# Mutating a minibinder against a Streptomyces GIY-YIG domain-containing protein

The target was a GIY-YIG domain-containing protein from Streptomyces, possibly a single domain of it.

Target sequence: MSIQTGAGRTALYRLYGADKRLLYVGISHDPESRFKRHRRKKPWWHEVDGISIHWYDARHKAGVAEANAIATENPRYNVQGTAAYREQVRATSMAISPEKIRNRGVGLRARTLQMRTLRDLLEQGVPEAEAREQAKLARERYVEAHRMP

Starting binder: DLEKEFFFEDDVFMKLRDTDDTKSLEFEYPDGRYFKIYRYKDGSIELVFNARMLDDKHFKKLIKKVLKFFLKFFN

The two are predicted to dock like this:
Amino acid sequence: MSIQTGAGRTALYRLYGADKRLLYVGISHDPESRFKRHRRKKPWWHEVDGISIHWYDARHKAGVAEANAIATENPRYNVQGTAAYREQVRATSMAISPEKIRNRGVGLRARTLQMRTLRDLLEQGVPEAEAREQAKLARERYVEAHRMP
Amino acid sequence: DLEKEFFFEDDVFMKLRDTDDTKSLEFEYPDGRYFKIYRYKDGSIELVFNARMLDDKHFKKLIKKVLKFFLKFFN
Repeated sequence: MSIQTGAGRTALYRLYGADKRLLYVGISHDPESRFKRHRRKKPWWHEVDGISIHWYDARHKAGVAEANAIATENPRYNVQGTAAYREQVRATSMAISPEKIRNRGVGLRARTLQMRTLRDLLEQGVPEAEAREQAKLARERYVEAHRMP
Repeated sequence: DLEKEFFFEDDVFMKLRDTDDTKSLEFEYPDGRYFKIYRYKDGSIELVFNARMLDDKHFKKLIKKVLKFFLKFFN
């Protein structure tokens, strides 16, 4: 998706979650290709709901804007957040326990199940509030069945 | 200080705004997808849309048509 024009332009993009929480800020001369790569590589891509693309006529201008946005808008998943957050989660939740490591995987799979269940129920015409509750229950039943004590 | 709202083809909601600082054109589809263009006082352009628009085969064509119209209308 080439949704901008002109050589020399650099896009500053922002990725937002459903609650309008800023998740990620980046720059790219081809944001469409960058989003495809993020979709493949970033575990948080499923949280992305809104996308903003702002074009600058020079890469250095976009770079300054990116640095300012990271410093002032507190995006959740930029470098500082991703590395430090993962280390913190690893240190606090793990004690190198196989049970805790396996339970983390269960949590990830349960969220996937929740999202699929919700989508399927909405496609069947189930009212949104009911669909969300049923998807939440499906996730909870999965976790209960697969977590190790 | 102009704001106009329309229902466009296939019940697509369209909203035009022209204020001192910002000119914008917004589309909202019946299924909740949206696409918005802003032009700011410094001449820069911002596009805002749901990630769901990335899966629309016609999105690139839509953007080109809308941007051409937008720049012509707010020239």

All structures and binding effects described here were computed, not measured.

## Y to S at position 34, K to H at position 60

Binder Y34 grazed target G50, and binder K60 formed a salt bridge with target E32. After both mutations, predicted affinity held, and the starting binder remained the working design.

The new S34 had no lasting contact, while H60 hydrogen-bonded to target E32, which may have compensated for the lost charge pair.

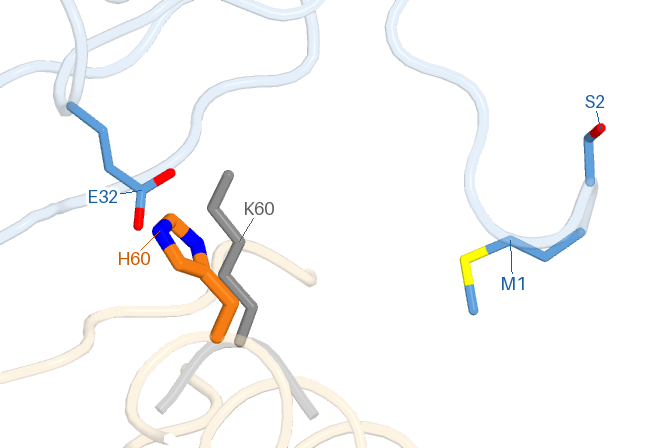
K to H at position 60 beside target M1, S2 and E32, with the old side chain gray, the new one orange and target residues blue. These views use one predicted model apiece and draw its polar contacts as dashes; some don't hold up in repeat predictions, and the text doesn't count them.

## Y to R at position 34, F to W at 49, F to M at 59, I to W at 63

Binder F49 lay against target M1, I51 and I53. Binder F59 and I63 also touched M1, with I63 reaching target I3, while Y34 was peripheral. This variant lost much of its predicted affinity.

It could not be placed reliably on the target, leaving no contacts to interpret. Two bulky tryptophans may have overcrowded the hydrophobic patch.

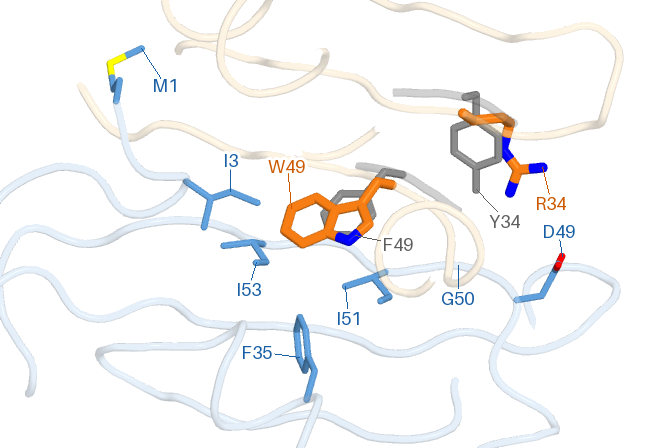
F to W at position 49 and Y to R at position 34, with target residues including G50, I51 and I53.

## E to K at position 46, D to Q at 55, F to Y at 59, I to V at 63

Binder E46 hydrogen-bonded to target S52 and leaned on H54, binder D55 formed a salt bridge with target R39, and binder F59 and I63 met the target's N-terminus. The prediction flagged an affinity loss.

All four replacements made faint contact at best. Giving up polar anchors and hydrophobic packing together probably caused the decline.

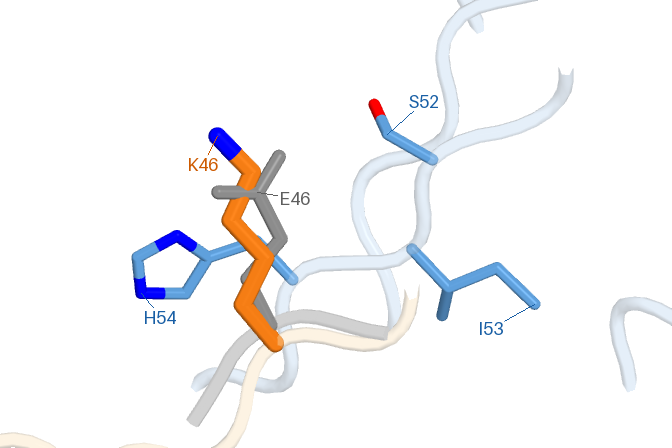
E to K at position 46, with target S52, I53 and H54.

## Y to F at position 34, S to Q at 44, N to Q at 50, F to E at 59

Binder S44 hydrogen-bonded to target H54 and F59 touched target M1, while Y34 and N50 only brushed the surface. The mutations appeared detrimental to modelled binding.

The longer Q44 added a hydrogen bond to target Y56, but E59 made no stable contact, and binder L54 slipped off target W45 and I51. The lost packing plausibly outweighed the extra bond.

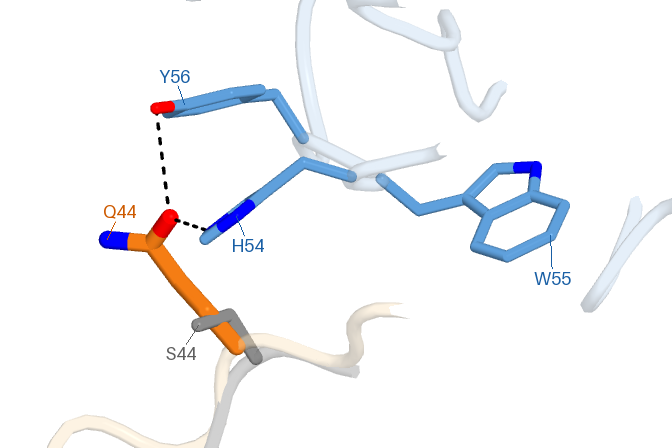
S to Q at position 44, with target H54, W55 and Y56.

## Y to S at position 34, E to D at 46, L to E at 47, F to I at 49

Binder L47 rested on target I3 and W55, F49 on target M1, I51 and I53, and E46 on target S52 and H54. Binder Y34 was marginal. I'd call this variant a predicted loser for binding the target.

Backbone hydrogen bonds at positions 47 and 49 survived, but I49 lost the ring's packing and the shorter D46 bonded to target H54 instead of S52. Strand pairing apparently needed side-chain support.

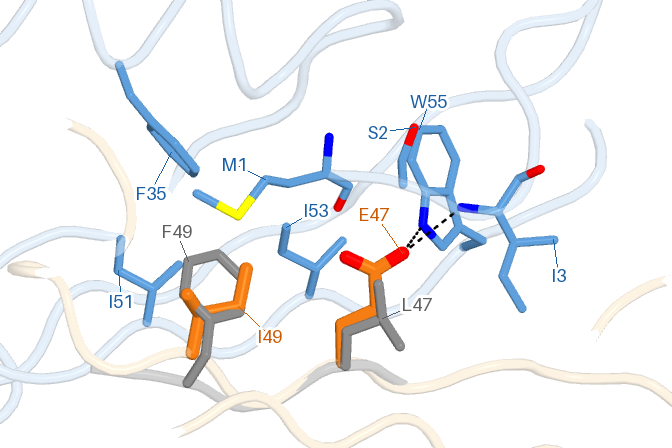
L to E at position 47 and F to I at position 49, with target residues including I51, I53 and W55.

## I to L at position 45, L to K at position 67

Binder I45 paired with target W55 through the backbone, and binder L67 had no persistent contact. Against the target, this variant was predicted to perform on par with the working design, which stayed unchanged.

The new L45 kept the backbone bond and K67 stayed out of contact, which likely explained the tolerance.

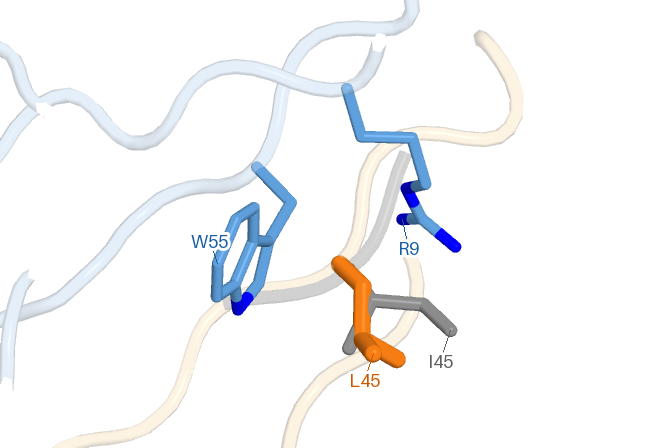
I to L at position 45 near target R9 and W55, with the old binder overlaid on the new pose.

## E to P at position 9, Y to H at 40, N to S at 50, K to H at 60

Binder E9 sat in a loop off the interface, Y40 touched target H54, N50 grazed target D49, and K60 paired with target E32. As a result of these mutations, predicted affinity increased, and all four entered the working design.

Binder H40 still met target H54, S50 remained marginal, and H60 hydrogen-bonded to target E32 while touching M1. Proline may have stiffened the loop. No single mutation could take the credit, and H60 had already appeared in a neutral variant.

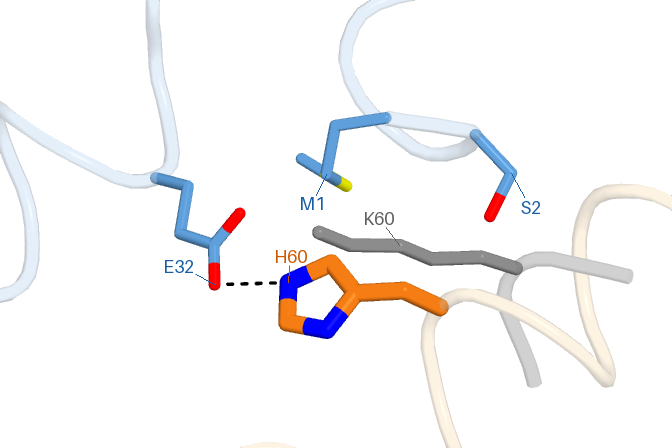
K to H at position 60, with target M1, S2 and E32.

## E to L at position 46, I to Q at position 63

Binder E46 engaged target S52 and H54, and I63 touched target I3. This variant kept its predicted affinity and was not adopted.

Leucine retained the contact with target H54 but could not hydrogen-bond to S52. A new bond from binder Q63 to target E32 may have offset that.

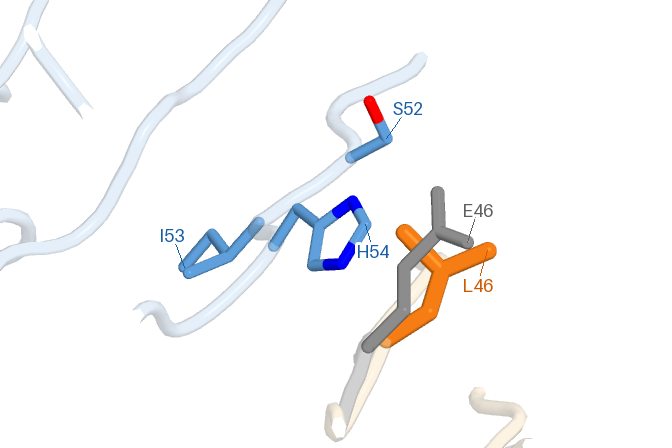
E to L at position 46, with target S52, I53 and H54.

## L to E at position 47, A to Q at position 51

Binder L47 touched target I3, while A51 nestled against target V48, D49 and I51. The calculation flagged essentially no change in affinity, so the working design stood.

Binder E47 kept only its backbone bond, but Q51 reached target W45 and hydrogen-bonded to the backbone of target V48. Gain and loss may have cancelled.

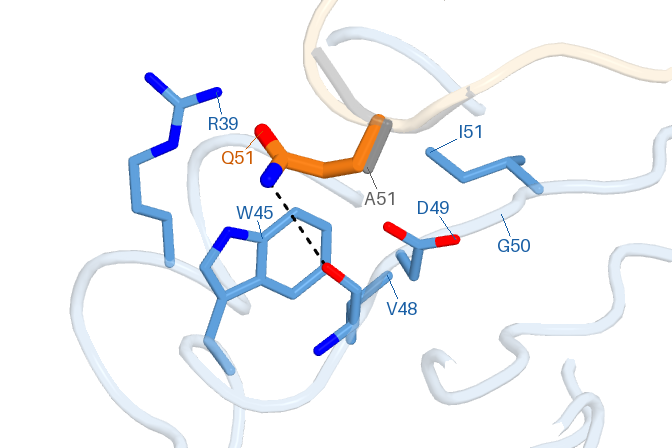
A to Q at position 51, with target residues including W45, V48 and D49.

## S to N at position 44, L to M at 47, L to F at 54, D to Y at 55

Binder L54 sat against target F35, W45 and I51. Binder S44, L47 and D55 met target H54, I3 and R39, respectively. The mutations appeared harmful to computed binding.

The larger F54 shifted to target E32 and F35, and Y55 touched target R39 without a salt bridge. Binder N44 lost the hydrogen bond and M47 the packing. A new bond from Y55 to target W45 seemingly could not repay these losses.

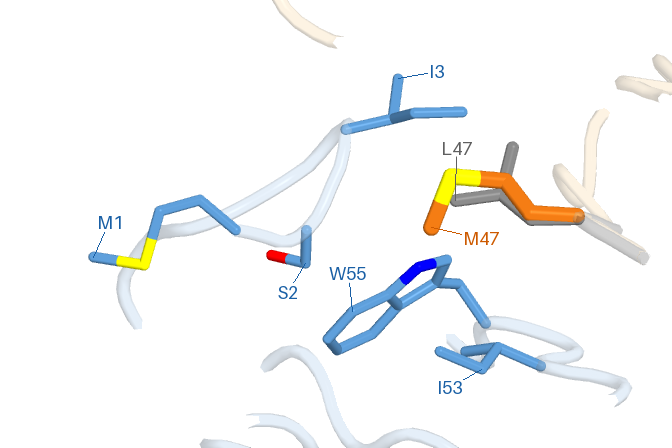
L to M at position 47, with target residues including I3, I53 and W55.

## Y to F at position 29, I to L at position 45

Binder Y29 had no stable target contact, and I45 made its backbone bond with target W55. I'd call this pair a predicted winner for binding, and both mutations were carried forward.

Neither position changed its contacts, leaving the gain unexplained. Since L45 had been neutral alongside K67, F29 may have contributed, but it was never tested alone.

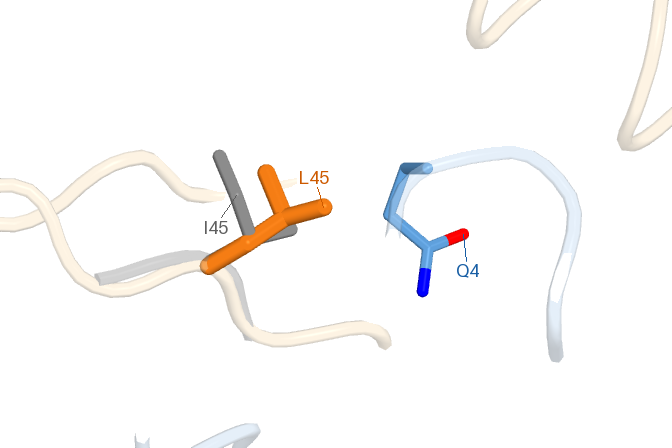
I to L at position 45, with target Q4.

## L to F at position 45, E to Q at 46, L to M at 67, L to S at 71

Binder L45 paired with target W55 and E46 engaged target S52 and H54, while L67 and L71 lacked lasting contacts. This variant performed on par with the working design in the prediction and was set aside.

Binder Q46 reproduced the glutamate's contacts, suggesting that the charge was dispensable. Binder F45 and M67 reached target M1 without evident net benefit.

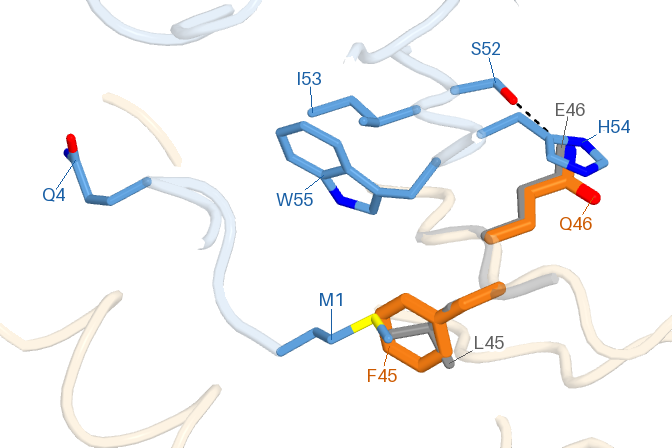
L to F at position 45 and E to Q at position 46, with target residues including M1, S52 and H54.

## P to I at position 30, H to L at position 58

Neither binder P30, in a loop, nor H58, in the second helix, consistently touched the target. As a result of the mutations, predicted affinity decreased.

The replacements also stayed out of contact, but binder H60 lost its hydrogen bond to target E32, even as packing appeared at target I3 and T5. An indirect shift of the helix could have been responsible.

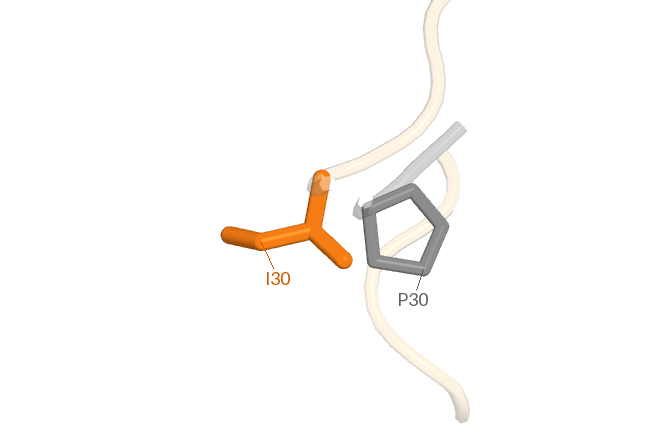
P to I at position 30, with no target residue near enough to draw.

## L to M at position 2, S to T at position 44

Binder L2 lay off the interface, while S44 touched and hydrogen-bonded to target H54. This variant gained predicted affinity and became the working design.

Binder T44 kept only the hydrogen bond and M2 had no lasting contact, so contacts did not account for the gain. Beta-branched threonine favors strands and may have steadied this one.

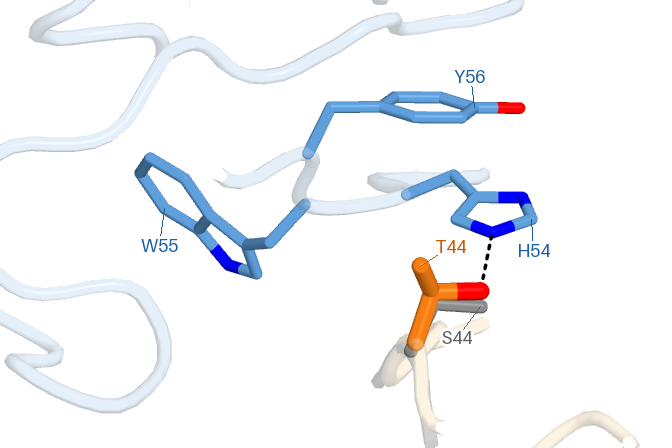
S to T at position 44, with target H54, W55 and Y56.

## E to M at position 46, F to L at position 49

Binder E46 engaged target S52 and H54, and F49 covered target I51 and I53. The prediction flagged a large affinity loss.

Binder M46 merely grazed target I53, and L49 kept target I51 but no longer reached I53. Loosening two sites on the same pairing strand probably made the loss so severe.

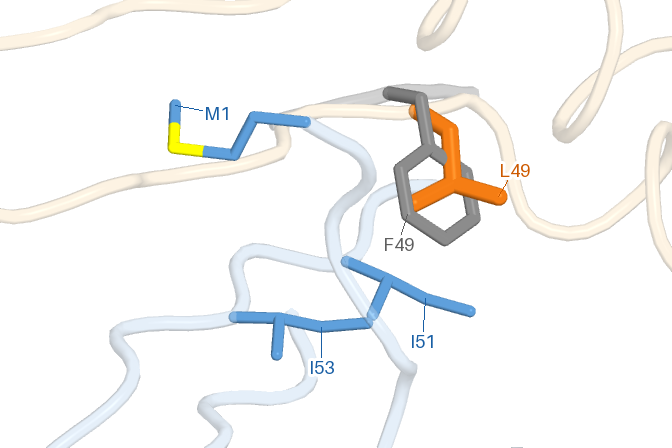
F to L at position 49, with target M1, I51 and I53.

## E to K at position 46, L to P at position 54

Binder E46 bonded to target S52, and L54 lay against target F35 and I51. The pair appeared highly detrimental to predicted binding.

No reliable pose emerged. Proline lacks a backbone amide hydrogen and may have disrupted the binder's first helix, while K46 had already featured in a losing variant.

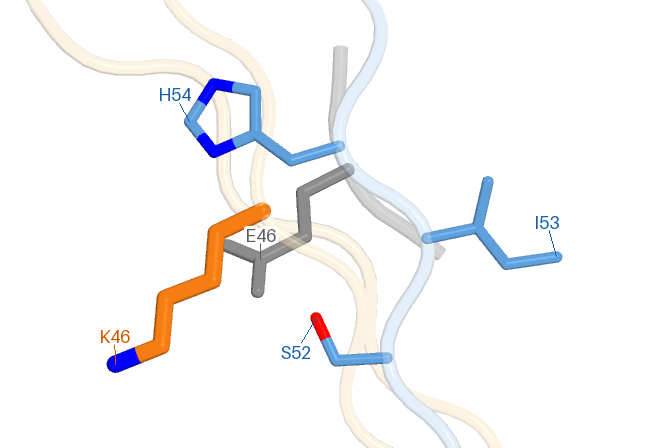
E to K at position 46 near target S52, I53 and H54, with the variant overlaid on the earlier pose.

## Y to V at position 34, E to F at position 46

Binder Y34 skimmed target K20, D49 and G50, while E46 held target S52 and H54. I'd call this variant a heavy loser for predicted binding.

Binder F46 touched target H54 without bonding to S52, and binder H40 and T44 both lost their hold on H54. The ring may have displaced these neighbors, though V34, now out of contact, could also have mattered.

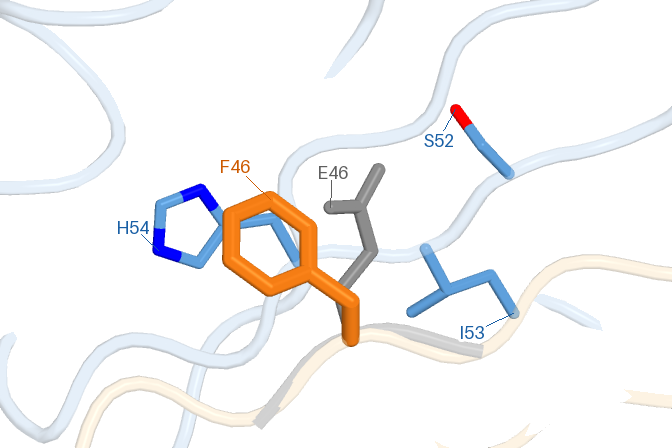
E to F at position 46, with target S52, I53 and H54.

## Y to N at position 34, L to V at 47, V to L at 48, F to W at 49

Binder L47 paired with target I53, binder V48 touched target S52, and F49 covered target I51 and I53. Binder Y34 remained peripheral. Against the target, this variant was predicted to perform far worse than the working design.

Binder W49 additionally reached target I3 and F35, but L54 lost target I51 and H60 its bond to target E32. Tryptophan may have made room for itself at its neighbors' expense.

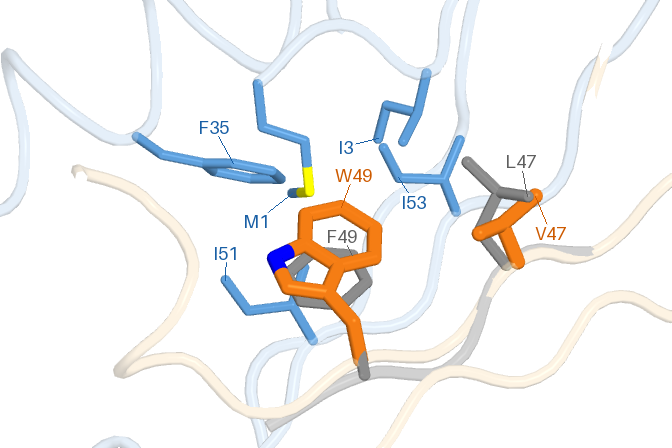
F to W at position 49 and L to V at position 47 near target I3, F35, I51 and I53, with the old binder overlaid on the new pose.

## The final design and what the predictions favored

The best design was the variant that introduced M2 and T44, and it also carried P9, F29, H40, L45, S50 and H60. Its predicted binding was far better than the starting binder's.

Final binder: DMEKEFFFPDDVFMKLRDTDDTKSLEFEFPDGRYFKIYRHKDGTLELVFSARMLDDKHFHKLIKKVLKFFLKFFN

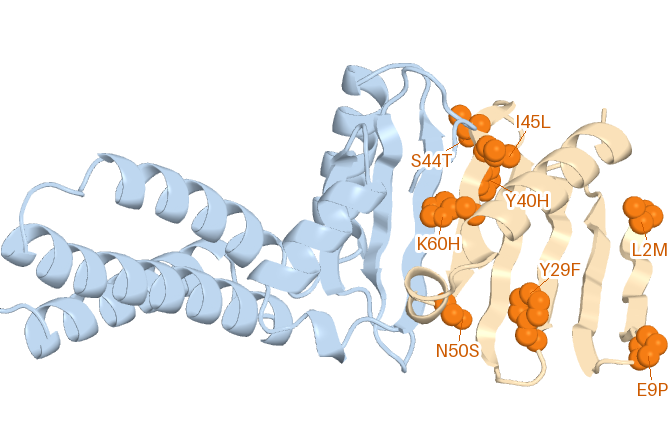
The final complex, with the target pale blue, the binder pale orange and side chains that differ from the start as orange spheres.

The predictions favored a binder whose backbone at positions 45, 47, 49 and 51 paired with target W55, I53, I51 and D49. Around that register, they favored phenylalanine at binder position 49 over target I51 and I53, and leucine at 54 against target F35 and I51.

The preferred polar partners were threonine at 44 for target H54, glutamate or glutamine at 46 for target S52, aspartate at 55 for target R39, and histidine at 60 for target E32. Leucine at 46 was tolerated alongside Q63.

Changes to avoid were lysine, aspartate, methionine or phenylalanine at 46, and the replacements tried for binder F49, L54, D55 and F59, all of which appeared only in variants predicted to bind worse. Because mutations always came in groups, these preferences remained inferences. Predicted gains came from preserving the central contacts while changing residues at the interface's edges and beyond.